User: How does this starting minibinder sit on its target, tyrosyl-tRNA synthetase from Pseudomonadota?

Target: MYRFLKFFTFMSIEEINALEEEDKNSGQAPRAQRVLAEQVTRLVHGEEGLTAAKRITDSLFSGAIADLTQADLEQLAQDGMPTIELEKGNDLQQALVNAELVPSRGQARTMIGSNAVSINGEKQDNPEYVFEEKDFLFGHYSILRRGKKHYCLVIWK

Starting design: SPEDEEEERKALETIAQIEKLLDIMERKADASDNPLKERMKRMIKSLRELADMIKRAIGEHAYHPVPLKMLIKEVDSLNATINQ

Predicted complex (target, then binder):
């Protein structure tokens, strides 16, 4: 650009060189501002993701499942928590069998009675328990746990 | 169980590599003239905190693989941003 201006203008060489420097800085500034805006966007997403990761980590290790959002539950399913679908009206024994947390209803009864089973972070020791409205996170989900680390997400239909 | 102990050992090895990467990332952020570098460094500190939380869970035999997968994802994303 500025080489042909030297052919077609009355400006001094010093004036043309100064204009080239101004355009160089201006071009860098718009590109630099765009790159910075992209970086801010990525950092905001990363901060949100990290907040979710800490919340999920705390909830899985403390049992404070009620603190999870619906997006957190979907993230758990995407990242490999075992997930099943069940119709409302099923009992806890059947849910544990379908979730593959126990091999049979007989084993489900034993695990429930030994206080080894939680629904949404709260122990349930009634082997005849049937899921109630309070158990449906956002109306649609429950997290079952057997022992310390065997989880399943239930999607209620 | 032997399977649980092996999974926990692999998780600790992965976390150790992540901690080394976070050190490199912090040095890169420090060396840059990026106006976001203090925000990047705060994220690195927060990622170290998440790594420590996962290590604590392993020490209590309560390891679950999902938090580590999320840690890896967030470390990779921040590293890409720092290197942009």
């Amino acid at each position: 650009m500025y080489r042909f201006l030297k052919f077609f203008t009355f400006m001094s060489i010093e004036e043309i060189n100064a204009l080239e420097e101004e355009d160089k800085n201006s071009g860098q500034a718009p590109r630099a501002q765009r790159v910075l805006a992209e970086q801010v966007t990525r950092l905001v997403h990363g901060e949100e993701g990290l907040t979710a990761a800490k919340r999920i980590t705390d909830s899985l290790f403390s049992g404070a499942i009620a603190d999870l959002t619906q997006a957190d539950l979907e993230q758990l399913a995407q990242d490999g928590m075992p997930t099943i679908e069940l119709e409302k009206g099923n009992d806890l024994q059947q849910a544990l069998v379908n979730a593959e947390l126990v091999p049979s209803r007989g084993q489900a009864r034993t695990m429930i009675g030994s206080n080894a089973v939680s629904i949404n972070g709260e122990k349930q020791d009634n082997p005849e328990y049937v899921f109630e409205e309070k158990d449906f996170l956002f109306g649609h989900y429950s997290i079952l746990r057997r022992g310390k680390k065997h989880y399943c997400l239930v999607i209620w239909k | 169980s032997p399977e649980d102990e092996e999974e926990e050992r692999k998780a600790l090895e992965t976390i150790a590599q992540i901690e080394k990467l976070l050190d490199i990332m912090e040095r890169k952020a420090d060396a840059s003239d990026n106006p976001l570098k203090e925000r990047m460094k705060r994220m690195i500190k927060s990622l170290r905190e998440l790594a420590d939380m996962i290590k604590r869970a392993i020490g209590e035999h309560a390891y679950h693989p999902v938090p580590l997968k999320m840690l890896i994802k967030e470390v990779d994303s921040l590293n890409a941003t720092i290197n942009q």

Expert: Every structure and outcome here is a computed prediction, with no assay behind it. The binder's second and third helices lie along the target's helical stretch from Leu36 to Phe61. The binder's Leu36, Met43, Leu50 and Met70 supply nonpolar packing, while its Asp4, Arg39 and Glu49 form salt bridges with target Lys149, Glu47 and Lys54, respectively.

User: What do the binder substitutions Y63F, H64W and P65D do?

Expert: They rank higher, and this design becomes the template, the basis for further steps. In the binder's loop, Tyr63 only grazes the target, whereas Phe63 nestles against target Leu60, Met81, Lys149 and Tyr151. Trp64 gives up the histidine's packing, and Asp65 makes no lasting contact. Better burial of ring 63 may help, though its effect isn't isolated.

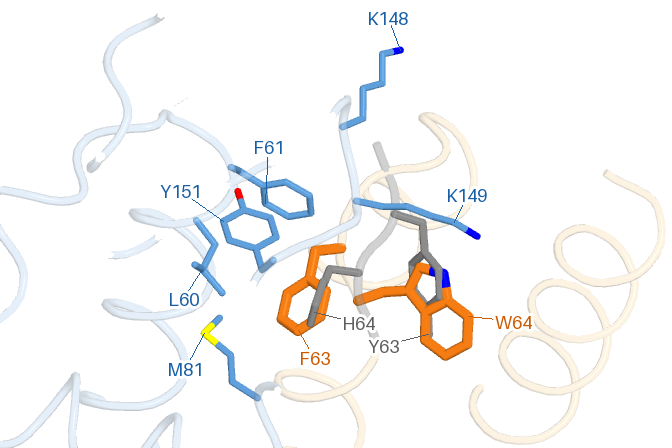
Y63F and H64W near target Leu60, Met81 and Tyr151, with old side chains gray, new ones orange and target residues blue. Here and below, any dashes link polar atoms that lie close in one sampled model; the text counts only contacts that most of the models share.

User: And E8D with R39M?

Expert: A predicted loss. Met39, on helix 2, still touches target Leu43 but cannot keep arginine's salt bridge to target Glu47. Asp8 pairs with target Lys149, but the binder's Asp4 lets go of it, so that bridge merely changes hands.

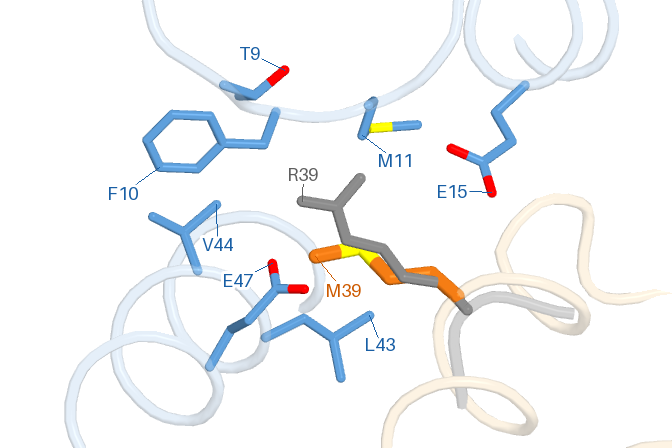
R39M near target Leu43, Val44 and Glu47.

User: What about D4Y and M70G?

Expert: The design is far less likely to bind, by the model. Gly70 abandons methionine's packing against target Ala53, Ile56 and Asp79, and may loosen helix 3. Tyr4 leans on target Lys149 without complementing its charge.

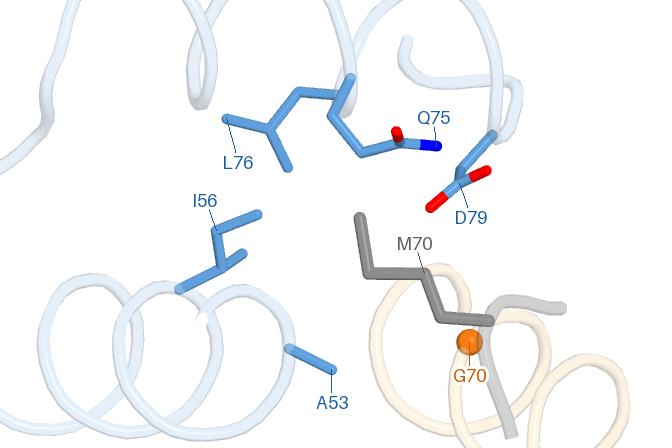
M70G near target Ala53, Ile56 and Asp79.

User: How do E49D and M70S fare?

Expert: They rank lower. Asp49 keeps the salt bridge to target Lys54, so suspicion falls on Ser70, which is short and polar and just brushes target Ala53 and Asp79.

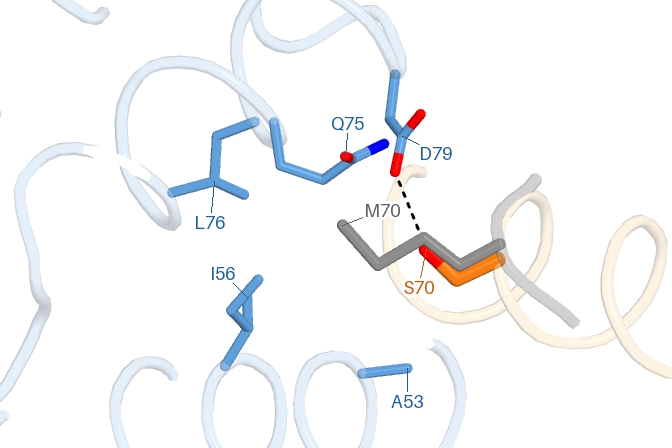
M70S near target Ala53, Ile56 and Asp79.

User: Take R42I, L50M and V66Q.

Expert: These are computed to be strongly unfavorable. Met50, on helix 2, loses leucine's contacts with target Leu50 and Thr57, which may thin the central packing. Gln66 gains a hydrogen bond to the backbone of target Asp79 but leaves target Gly80. Binder position 42 stays clear of the interface.

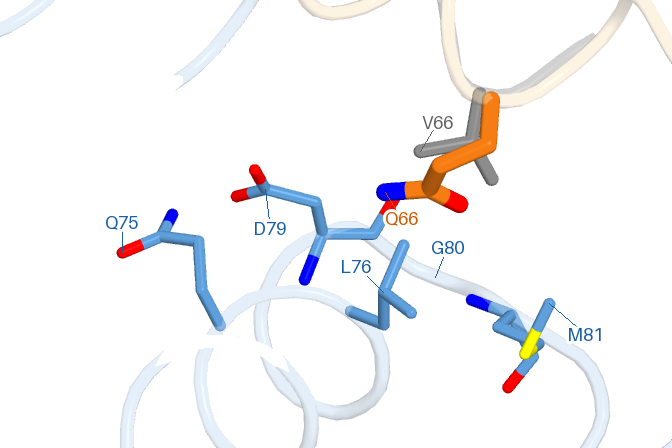
V66Q near target Asp79, Gly80 and Met81.

User: What happens with L36T, R42L and H61Q?

Expert: The model makes binding less likely. The binder's Leu36 spans target Leu36, Gln39, Val40 and Leu43, while the smaller threonine reaches only Leu43. The other substitutions change little directly, so lost nonpolar coverage is a plausible cause.

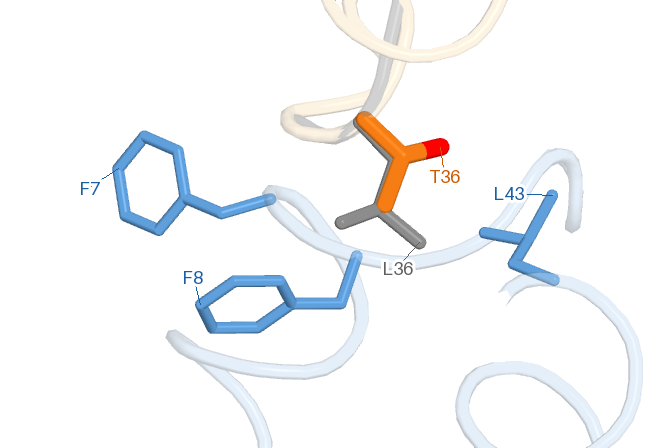
L36T near target Phe7, Phe8 and Leu43, with the old binder overlaid on the new pose.

User: And P35F, R39L and M53L?

Expert: A large predicted loss. Leu39 gives up the salt bridge to target Glu47, and Leu53 retains target Thr57 but no longer reaches Lys54 or Asp58. Phe35 touches target Leu36, as proline does. Both helix 2 substitutions may contribute.

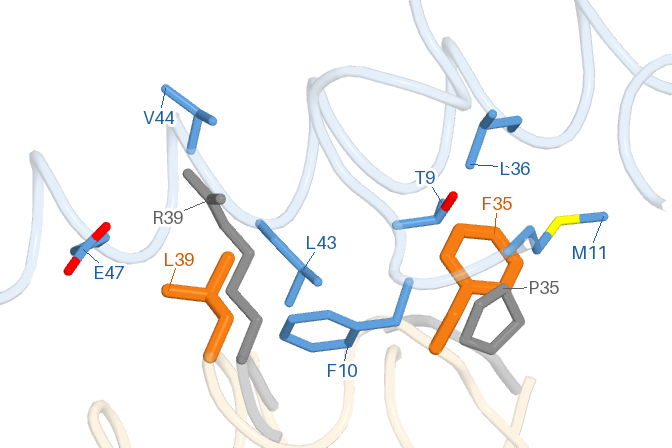
R39L and P35F near target Leu36, Leu43 and Glu47.

User: What do E8Q and L47P do?

Expert: They rank much lower. Pro47 still touches target Leu50, and Gln8 makes no stable contact. Proline lacks the backbone hydrogen a helix needs, so it may distort helix 2, consistent with the shifted contacts of binder residues 34 to 36.

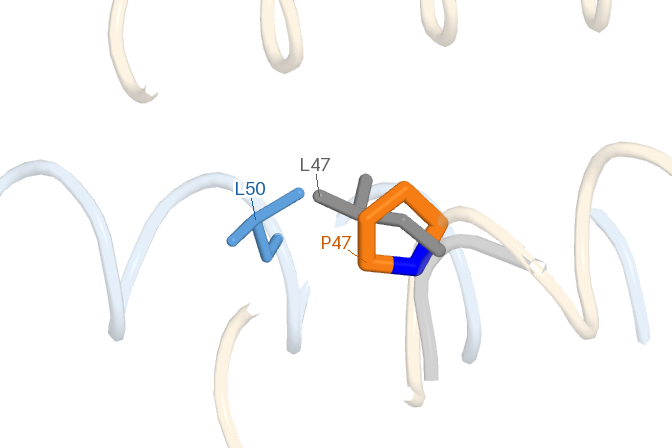
L47P near target Leu50, with the old binder overlaid on the new pose.

User: How about A62L and T81S?

Expert: The pair is computed to be very unfavorable. Ser81, on helix 3, keeps a hydrogen bond to target Gln39 but loses threonine's packing there and on target Leu43. Leu62 adds contact with target Lys148, yet several helix 2 contacts disappear, suggesting a disturbed fit.

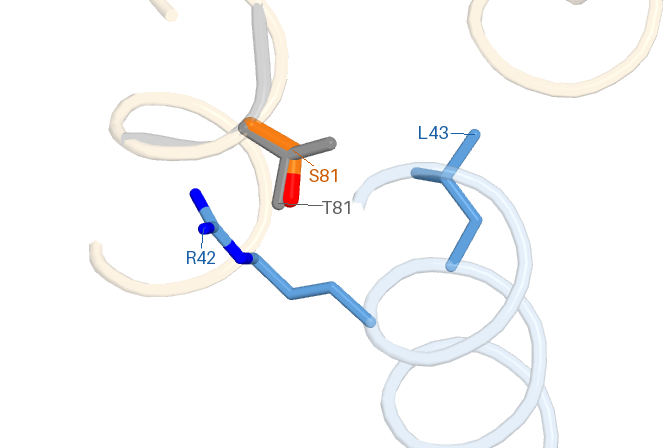
T81S near target Arg42 and Leu43, with the old binder overlaid on the new pose.

User: And L50D with F63A?

Expert: Binding is much less likely, by the model. Asp50 puts a charge on a largely nonpolar patch and touches only target Lys54. Ala63 gains a backbone hydrogen bond with target Lys148 but loses target Leu60 and Met81. Either change could be responsible.

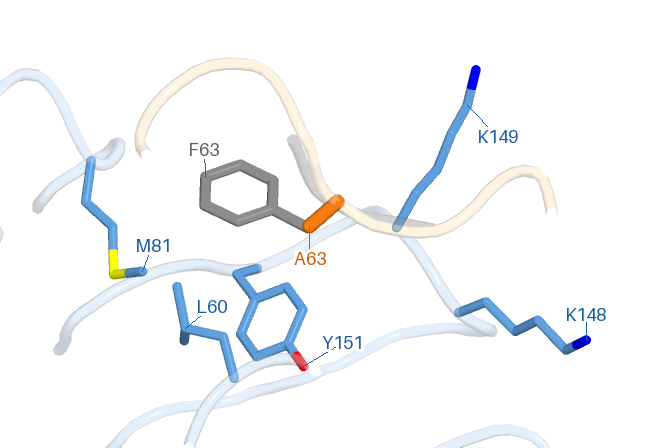
F63A near target Leu60, Met81 and Lys148.

User: What about L50F and E74H?

Expert: A predicted gain, and this design becomes the template. Phe50 covers target Leu50, Ala53, Lys54 and Thr57, as leucine does, but with a broader surface. His74, on helix 3, keeps target Gly49 and adds Leu50. The rings may fill this patch better, though their shares cannot be separated.

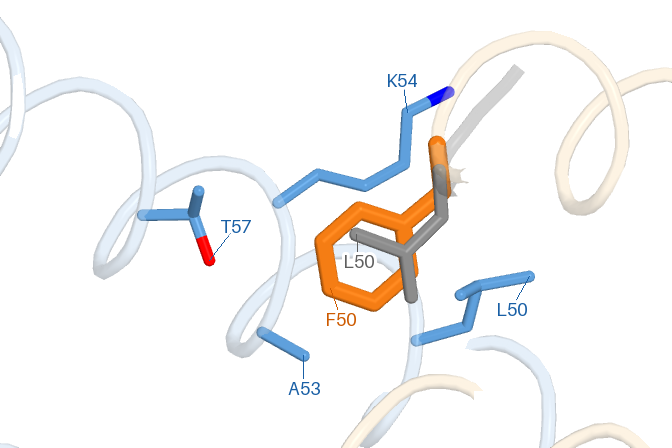
L50F near target Leu50, Ala53, Lys54 and Thr57.

User: How do P35S and A57L compare?

Expert: They rank about level, so the template stays. Ser35 loses proline's contact with target Leu36, and Leu57 meets target Phe61 just as alanine does. Both positions seem to allow some variation.

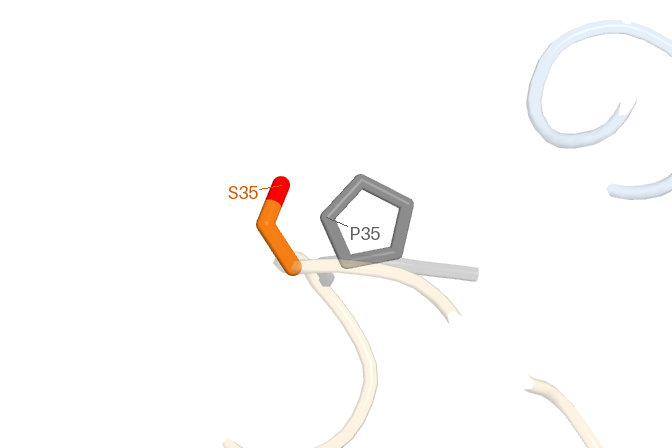
P35S, with the old binder overlaid on the new pose and no target residue near enough to draw.

User: Consider L36Y, E38I and A57G.

Expert: The prediction hardly moves, and none is kept. Tyr36 preserves leucine's partners, suggesting another large side chain can serve there. Ile38 stays off the target. Gly57 nearly loses target Phe61, but the binder's Met53 picks it up.

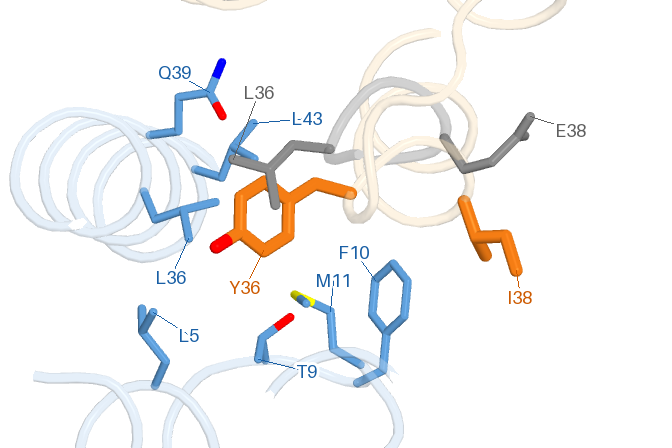
L36Y and E38I near target Leu36, Gln39 and Leu43.

User: And E49I, A62Y and F63L?

Expert: They rank far lower, and the model cannot place the binder reliably. Ile49 cannot form a salt bridge with target Lys54, Leu63 removes the ring beside target Tyr151, and Tyr62 might crowd the loop. Without a dependable structure, these explanations are tentative.

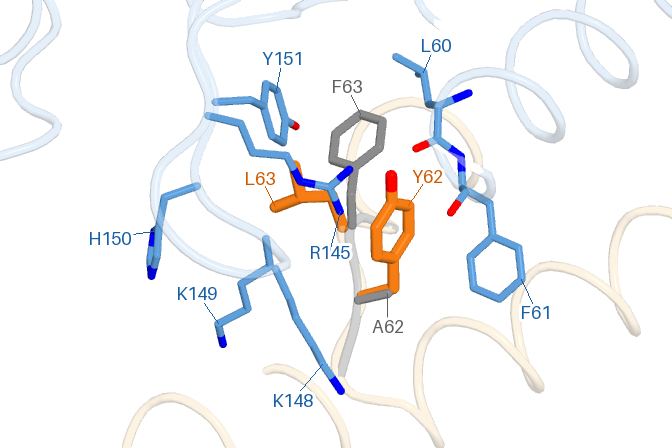
A62Y and F63L near target Leu60, Lys148 and Tyr151, overlaid on the template's pose.

User: What do F50L and D65P do?

Expert: They bring a large predicted loss, with no trustworthy arrangement of the complex. Both restore starting residues, and Leu50 packs well in earlier designs, so the contacts don't explain this. The value of either residue may depend on its neighbors.

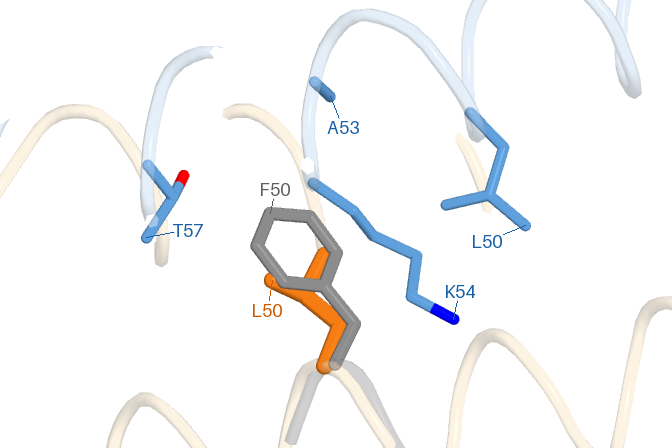
F50L near target Leu50, Ala53, Lys54 and Thr57, overlaid on the template's pose.

User: How about F50E, P67T and Q84A?

Expert: The ranking is essentially unchanged, and the template remains. Glu50 loses target Leu50 and Ala53 but hydrogen-bonds to Thr57, which may compensate. Thr67 keeps proline's contact with that same threonine. Ala84 drops hydrogen bonds to target Glu38 and Arg42, though the binder's Thr81 takes up the latter.

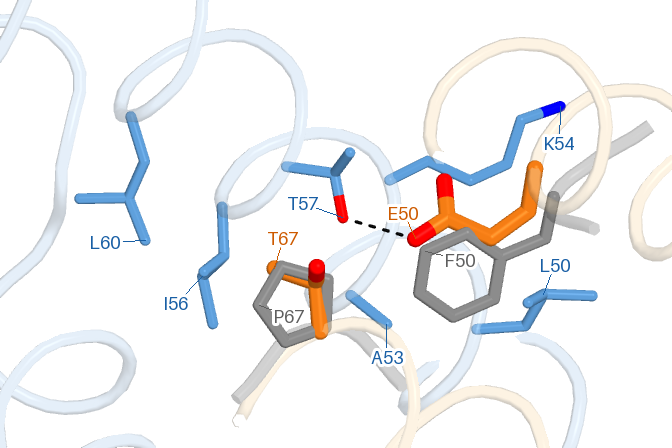
F50E and P67T near target Lys54 and Thr57.

User: And E49R, M70I and K73L?

Expert: These are computed to be highly unfavorable, leaving the binder's placement uncertain. Arg49 could repel target Lys54, and Leu73 cannot keep lysine's salt bridge to target Asp79. Branched Ile70 may also fit poorly where flexible methionine reaches target Ile56 and Leu76.

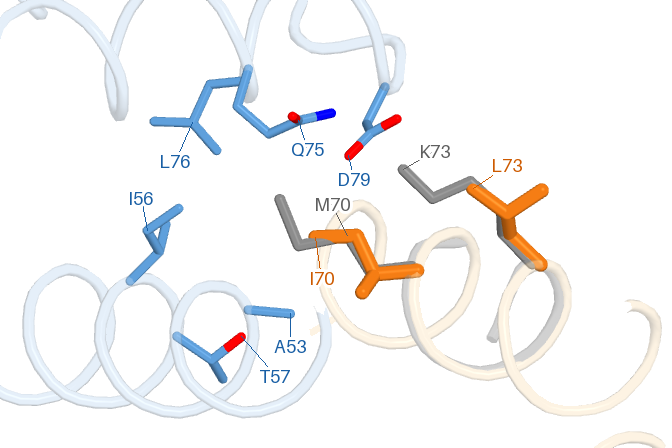
M70I and K73L near target Ile56, Leu76 and Asp79, overlaid on the template's pose.

User: What happens with L36K and F63E?

Expert: The design ranks lower. The binder's Lys36 loses target Leu36 and Gln39, while Glu63 loses target Leu60 and the backbone hydrogen bond with Lys148. Charged side chains probably suit these packing sites poorly.

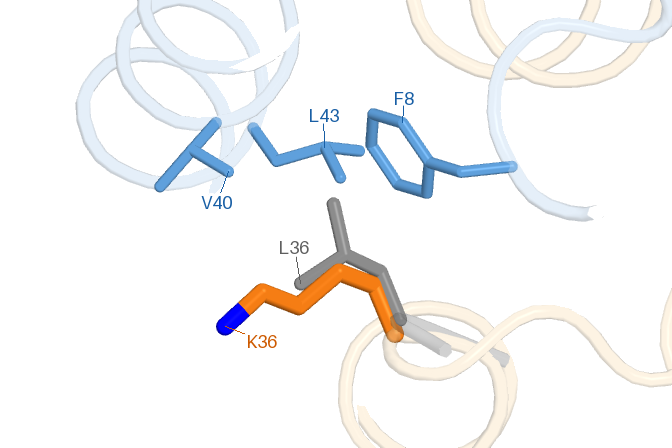
L36K near target Val40 and Leu43, with the old binder overlaid on the new pose.

User: Which design is best overall?

Expert: The template carrying Y63F, H64W, P65D, L50F and E74H. It ranks far above the start, with a confidently predicted interface.

Final design: SPEDEEEERKALETIAQIEKLLDIMERKADASDNPLKERMKRMIKSLREFADMIKRAIGEHAFWDVPLKMLIKHVDSLNATINQ

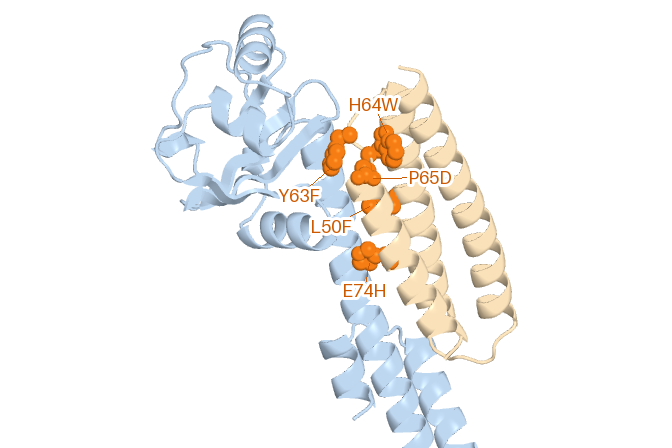
The whole final complex, with the target pale blue, the binder pale orange and side chains differing from the start as orange spheres.

User: So what does this target want from a binder?

Expert: The predictions favor broad nonpolar packing edged with complementary charges, although every step combines substitutions, so individual roles are inferred. On the binder, they favor leucine or tyrosine at 36 against target Val40 and Leu43, phenylalanine at 63 against target Leu60 and Tyr151, and methionine at 70 against target Ala53 and Ile56. Phe50 with His74 suits the patch around target Leu50, though Glu50 is tolerated in one combination. The binder's Met53 and Thr81 also look worth keeping.

For charge, they favor binder Arg39 opposite target Glu47, an acid at 49 opposite target Lys54, and Lys73 opposite target Asp79. They disfavor breaking those pairs, putting small or charged residues at binder positions 36 and 63, shrinking Met70, and placing proline in the middle of helix 2.